# Designing a minibinder against KefF

The target is KefF, the glutathione-regulated potassium-efflux system ancillary protein of Escherichia coli O157:H7.

Target sequence: MILIIYAHPYPHHSHANKRMFEQARTLEGVEIRSLYQLYPDFNIDIAAEQEALSRADLIVWQHPMQWYSIPPLLKLWIDKVFSHGWAYGHGGTALHGKHLLWAVTTGGGESHFEIGAHPGFDVLSQPLQATAIYCGLNWLPPFAMHCTFICDDETLEGQARHYKQRLLEWQEAHHG

Starting binder: GPSPKRRENVRQMINMAKRLIGIAEPDDRREAERVLRALQRGGLSAEELKEAIRVIRRIAEKYHDQIADFPGVIAALDQFAADL

This is the structural model for those sequences.
């Protein structure tokens, strides 16, 4: 079971994330939870989210990059849902052994994150990776779709198909 | 004719104008559409391309919260200007 936590503040305006979403939903064994549609008032149903997570084997954080990081509702979702005594701490083993995929889109080119005076893409993943590891999750190599604001539609469609292929490959490795 | 680099930059500016048309309010959309048509027609001078970059940047800045990795998008525009 794959659970995609889809966190796009403007889901109707995003060509890249919409293409990824449409590709992913063609797969069997994929549940998608669109946070901004479920919780437009930022009032997260923690029990419902924890119940969905308990049934998942792979959790995907799918979102556009905002200020080198994640959208605010995804951050709040992590803060509220990954609670003490459930996700970590004494008795908090609910996420142990599950896998986590960071699936992020960026409007500009991958070269914007090249090492130098600025942090590289791998450095930007480290706070999320640290969170996942602390909660007992197995961190997978991230999926990044770059150039979403500057590439043509054919290129974006191809990258979205690569996203679906990444999810399918994970399913095949865990179901044969 | 234009260099391979300028041709690629113009293609990318065309794509950016199309993305802005999809998110902008009507007045800004009409301006993005004018820029798109000018870029698609081709034959723009360096000064005309600089003006197209300024228009795309102004609109992108106004709608920055709807653009994934806004700083990276601005970096691309800066590079287009530097390539002229």
């Amino acid at each position: 079971m794959i659970l995609i936590i889809y966190a796009h503040p403007y889901p109707h305006h995003s060509h890249a994330n919409k293409r990824m979403f449409e590709q992913a939903r063609t797969l069997e064994g994929v549940e998608i939870r669109s946070l901004y549609q479920l919780y437009p008032d930022f009032n997260i149903d923690i029990a419902a989210e924890q119940e969905a997570l308990s049934r998942a084997d792979l959790i995907v954080w799918q979102h556009p990059m905002q200020w080198y990081s994640i959208p605010p509702l995804l951050k709040l979702w992590i803060d509220k849902v990954f609670s003490h005594g459930w996700a970590y701490g004494h008795g908090g083993t609910a996420l142990h052994g599950k896998h986590l995929l960071w699936a992020v889109t960026t409007g500009g080119g991958e070269s914007h994150f090249e090492i130098g005076a600025h942090p590289g893409f791998d450095v930007l993943s480290q706070p999320l990776q640290a969170t996942a590891i602390y909660c007992g999750l197995n961190w997978l190599p991230p999926f990044a779709m770059h150039c979403t604001f500057i590439c043509d539609d054919e290129t974006l469609e191809g990258q979205a198909r690569h996203y679906k292929q990444r999810l399918l490959e994970w399913q095949e490795a865990h179901h044969g | 004719g234009p260099s391979p680099k300028r041709r690629e930059n113009v293609r990318q500016m065309i794509n950016m104008a199309k993305r802005l048309i999809g998110i902008a309010e009507p007045d800004d959309r009409r301006e993005a559409e004018r820029v798109l048509r000018a870029l698609q027609r081709g034959g723009l001078s360096a000064e005309e391309l600089k003006e197209a970059i300024r228009v795309i940047r102004r609109i992108a800045e106004k709608y920055h919260d709807q653009i994934a990795d806004f700083p990276g998008v601005i970096a691309a525009l800066d590079q287009f200007a530097a390539d002229l």

All structures and binding changes here are computed predictions, not laboratory measurements.

## The binder's 67–69 loop and its flanks

Round 1. How do N15->W, Q66->A and A68->T affect the starting binder?

Result: They are expected to hurt, so the start remains the parent. Binder position 66 loses its hydrogen bond to target H13 and its packing against target Y10. T68 lacks alanine's backbone hydrogen bond to target G107, and W15 lacks asparagine's bond to the target I150 backbone. Any of these losses could matter.

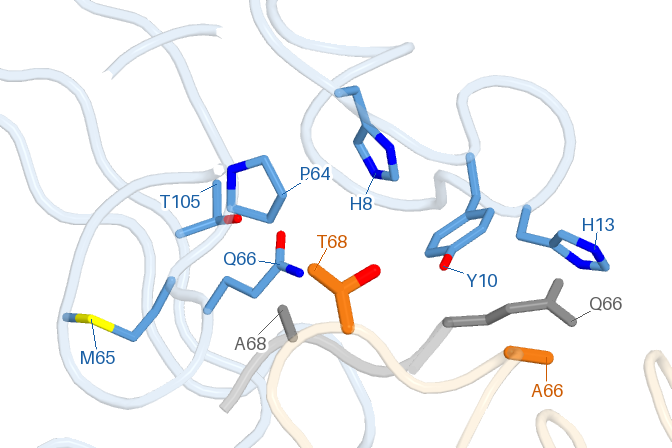
A68->T and Q66->A, with old side chains gray, new ones orange, and target residues including Y10, H13 and P64 blue. The close-ups each come from a single predicted structure, whose polar contacts are dashed; a bond that most other predictions lack is treated as absent in the text.

Round 2. What do A68->S and D69->N do?

Result: Predicted binding is about unchanged, and the parent stays. S68 preserves the bond to target G107. N69 trades a hydrogen bond to the target G108 backbone for one to the target Y68 backbone, apparently an even exchange.

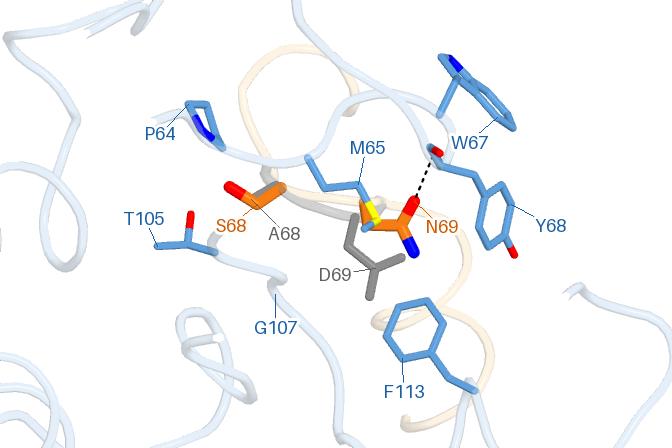
D69->N and A68->S beside target M65, Y68 and G107.

Round 3. What about Q66->N, I67->L and A75->H in the binder?

Result: The model sees little difference, so none is kept. N66 still hydrogen-bonds to target H13 and L67 still lies against target F149, as suits conservative replacements. H75 adds packing with target H112, without evident net benefit.

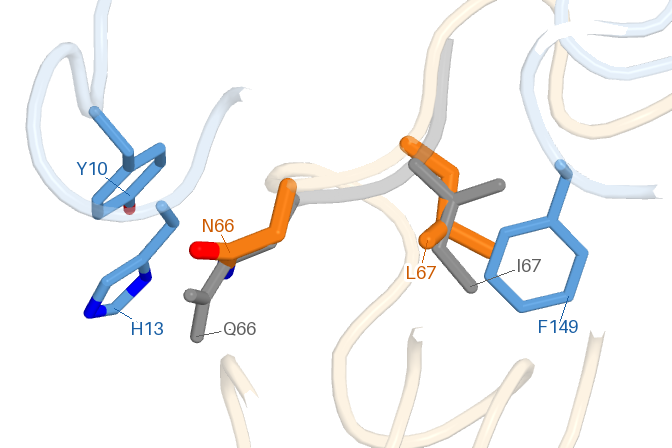
Binder Q66->N and I67->L near target Y10, H13 and F149.

Round 4. How does D69->N fare with A76->V?

Result: The modelled interaction gets stronger, making this the parent. N69 again bonds to the target Y68 backbone, while V76 reaches target I150, where alanine made no stable contact. Since N69 appeared in neutral round 2, the new hydrophobic contact is the likelier cause, though V76 is never tested alone.

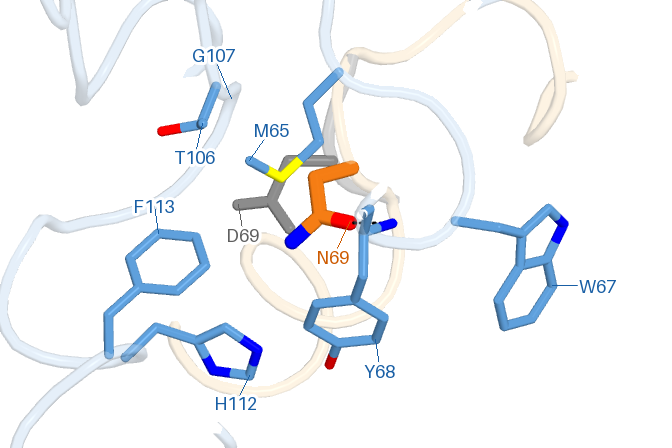
D69->N among target M65, Y68, T106 and F113.

## The first helix, the scaffold and the loop

Round 5. What follows from Q12->H and D28->S?

Result: The pair is computed to be neutral and is dropped. H12 only grazes target I150, against which glutamine rested, suggesting that this contact matters little. Position 28 stays off the interface.

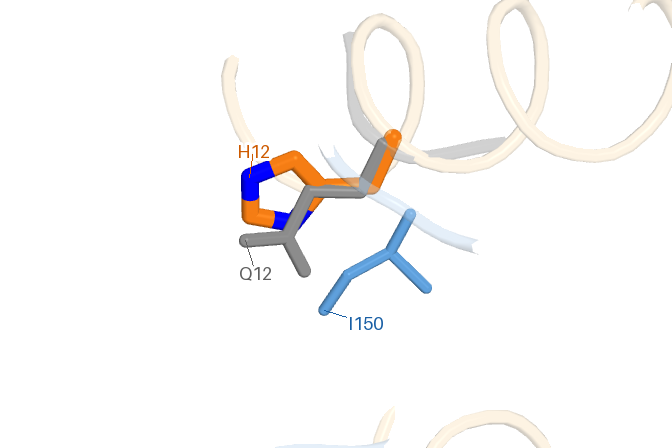
Q12->H beside target I150.

Round 6. How do M16->L, A68->S and N69->Q compare with the parent?

Result: Expected binding holds level, and the parent stays. S68 adds hydrogen bonds to target G107 and T148, and Q69 adds one to target H112. Meanwhile, binder L20 and V73 lose their packing against target F149, which may offset those gains.

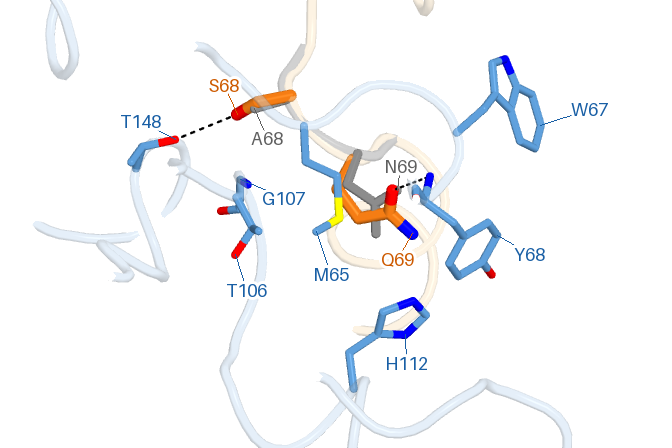
N69->Q and A68->S with target G107, H112 and T148.

Round 7. What is the effect of M13->L and A52->V?

Result: By the model, the design is about as likely to bind, and neither is kept. Neither position steadily touches the target, before or after.

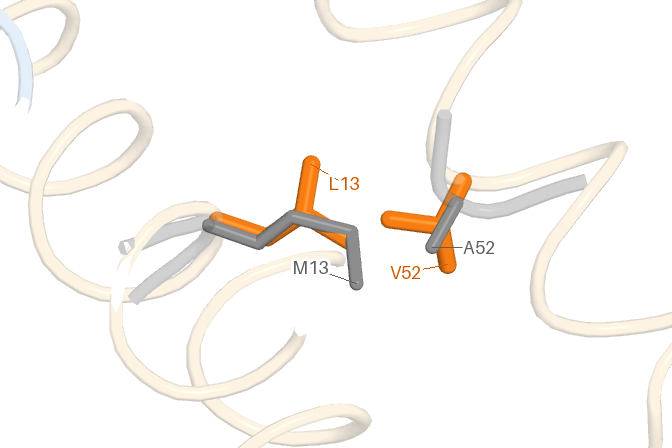
M13->L and A52->V, with no target residue close enough to draw.

Round 8. What happens with A68->D and N69->D?

Result: The modelled interaction scarcely changes, leaving the parent in place. D68 keeps the backbone bond to target G107 and adds hydrogen bonds to target T105 and T148. D69 bonds to target H118 instead of target Y68, and binder V76 shifts from target I150 to H112. The cost of burying charges may cancel the extra bonds.

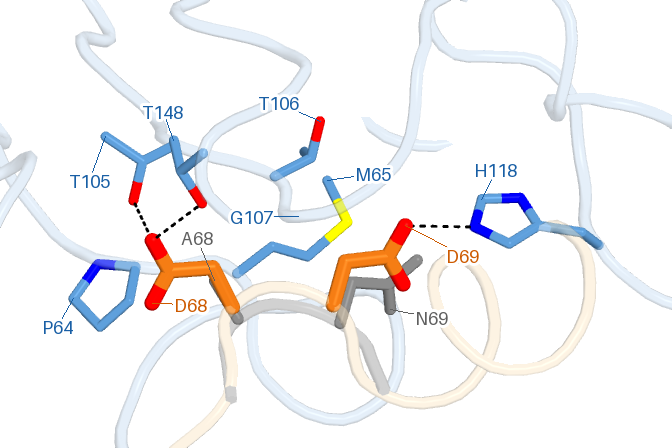
A68->D and N69->D among target T105, H118 and T148.

Round 9. How does the binder respond to A68->M and A75->L?

Result: It is far less likely to bind, by the model, and both are discarded. The binder can no longer be placed reliably, so its contacts cannot be read. A68 sat against target P64 and T106, where methionine may not fit, although L75 could contribute.

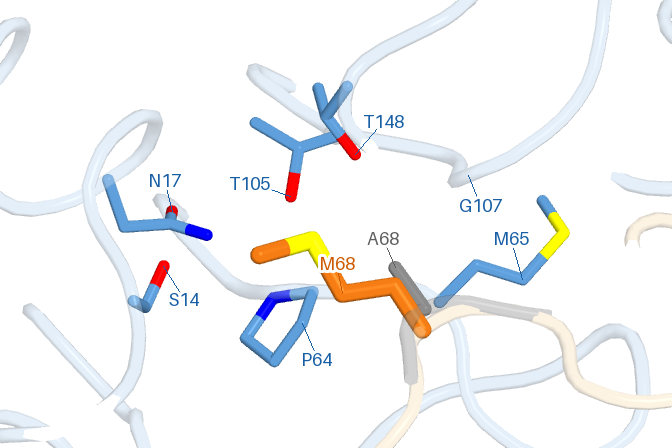
A68->M with target P64, T105, G107 and T148.

Round 10. What comes of M16->W, A68->H and V76->N?

Result: They are computed to be highly unfavorable, and the parent stays. No dependable binding arrangement emerges. Crowding at position 68 would fit round 9, but W16 also adds bulk where methionine met target F149 and I150, and N76 replaces a hydrophobic partner of target I150.

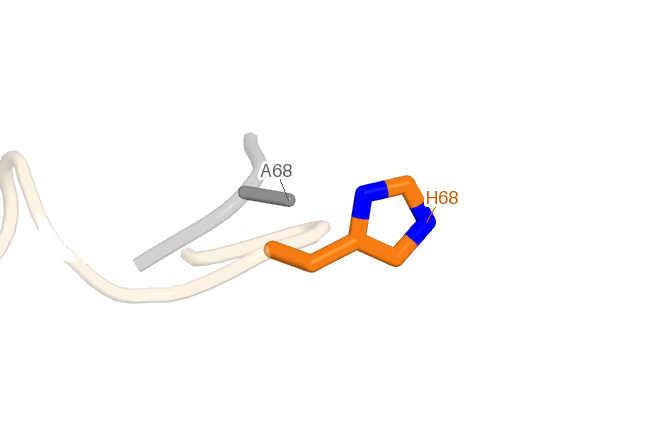
A68->H, with the old binder laid onto the new pose and no target residue close enough to draw.

## The helices around the loop

Round 11. Where do I23->M, D65->A and I74->M leave the design?

Result: They are expected to help slightly, and this becomes the parent. M23 settles against target H13, which isoleucine only brushed, plausibly through its longer reach. A65 gives up a hydrogen bond to target Y10 but still touches it, and M74 makes no stable target contact. Their contributions cannot be separated.

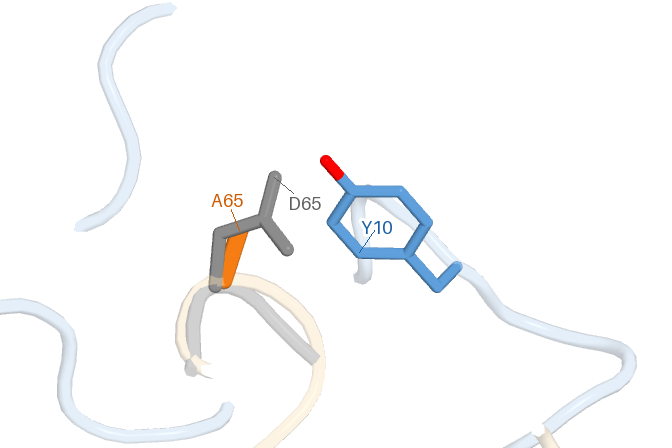
D65->A beside target Y10.

Round 12. What do L20->V, N69->L and P71->M do together?

Result: The modelled interaction gets much weaker, so none is kept. V20 still meets target F149, and M71 still meets target W67 and Y68, but L69 cannot make asparagine's side-chain bond to the target Y68 backbone. Losing that polar group, proline's rigidity or some hydrophobic bulk at position 20 may be responsible.

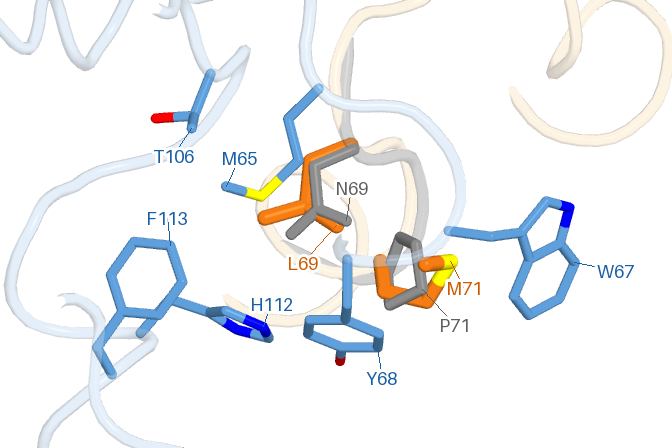
N69->L and P71->M near target M65, W67 and Y68.

Round 13. What about N15->L, L20->K and G72->A?

Result: These are expected to hurt greatly, and the parent stays. L15 loses the hydrogen bond to the target I150 backbone. Charged K20 hardly reaches target F149, and binder M16 also loses that ring, suggesting a disrupted hydrophobic patch. A72 gains contact with target H112, while binder N69 loses its bond to target Y68.

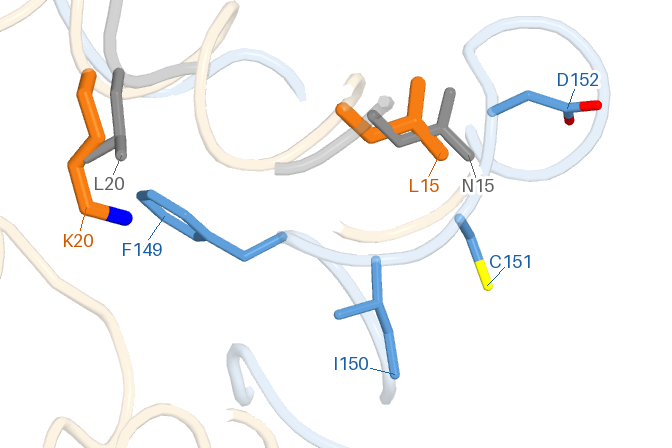
N15->L and L20->K by target F149, I150, C151 and D152.

Round 14. How do M13->L, Q40->E and F80->Q fare?

Result: The design is more likely to bind, by the model, and becomes the parent. None of these positions steadily touches the target before or after, so contacts do not explain the gain. An effect on the binder's own fold is possible.

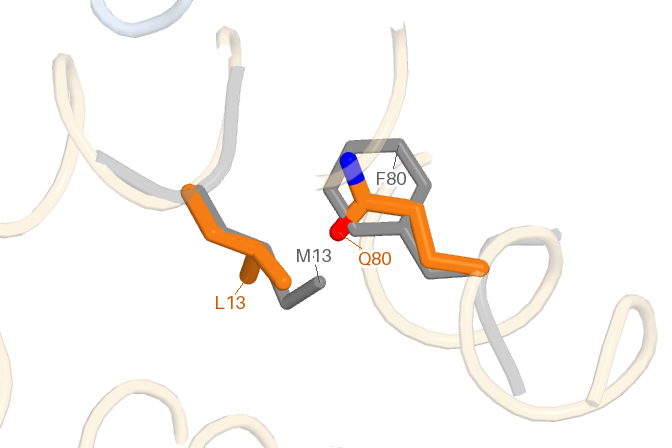
M13->L and F80->Q, with no target residue close enough to draw.

Round 15. What follows from N15->M, Q66->W and V73->T in the binder?

Result: The combination is computed to be unfavorable and is dropped. W66 and T73 keep their packing partners, and T73 adds a hydrogen bond to target G108, but binder A68 loses contact with target P64. M15 lacks the bond to the target I150 backbone. All three replacements of N15 lose this bond and fare worse, suggesting that it matters, though each comes with other mutations.

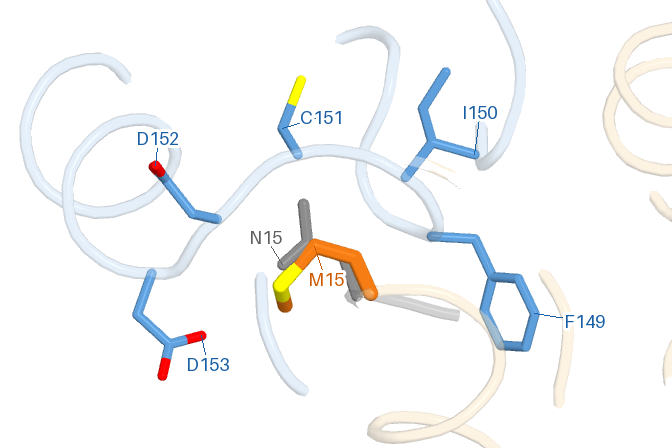
N15->M beside target I150, C151 and D152.

## The whole interface

The best design comes from round 14 and is predicted to be far more likely to bind than the start. It carries M13->L, I23->M, Q40->E, D65->A, D69->N, I74->M, A76->V and F80->Q.

Final binder: GPSPKRRENVRQLINMAKRLIGMAEPDDRREAERVLRALERGGLSAEELKEAIRVIRRIAEKYHAQIANFPGVMAVLDQQAADL

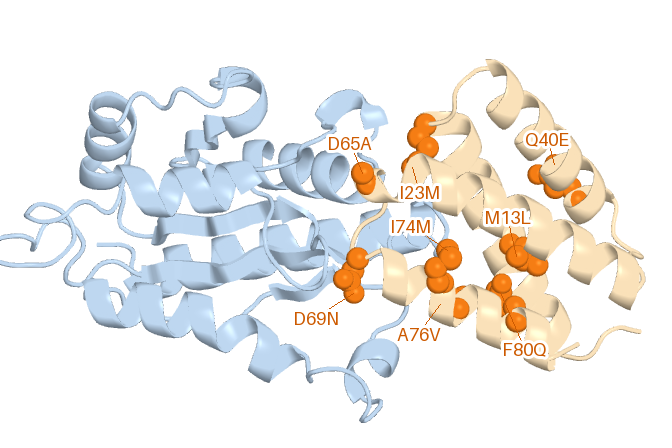
The final complex, with the target pale blue, the binder pale orange and side chains that differ from the start as orange spheres.

The predictions favor hydrophobic cover for target F149 and I150, supplied by binder M16, L20, I67, V73 and V76. Beside that patch, binder N15 and R19 hydrogen-bond to the target backbone, and R19, never varied, forms a salt bridge with target D153. Binder M23 and Q66 rest against target H13, and binder P71 against target W67 and Y68.

In the binder's loop, the predictions favor a compact residue at 68 that keeps the backbone bond to target G107: alanine, serine or aspartate. At 69 they favor a side chain able to hydrogen-bond: asparagine, glutamine or aspartate.

Judging from combined mutations, they disfavor bulk or branching at 68, replacing N15, a shorter or charged residue at 20, and leucine at 69 together with loss of P71. Extra hydrogen bonds do not by themselves ensure stronger predicted binding.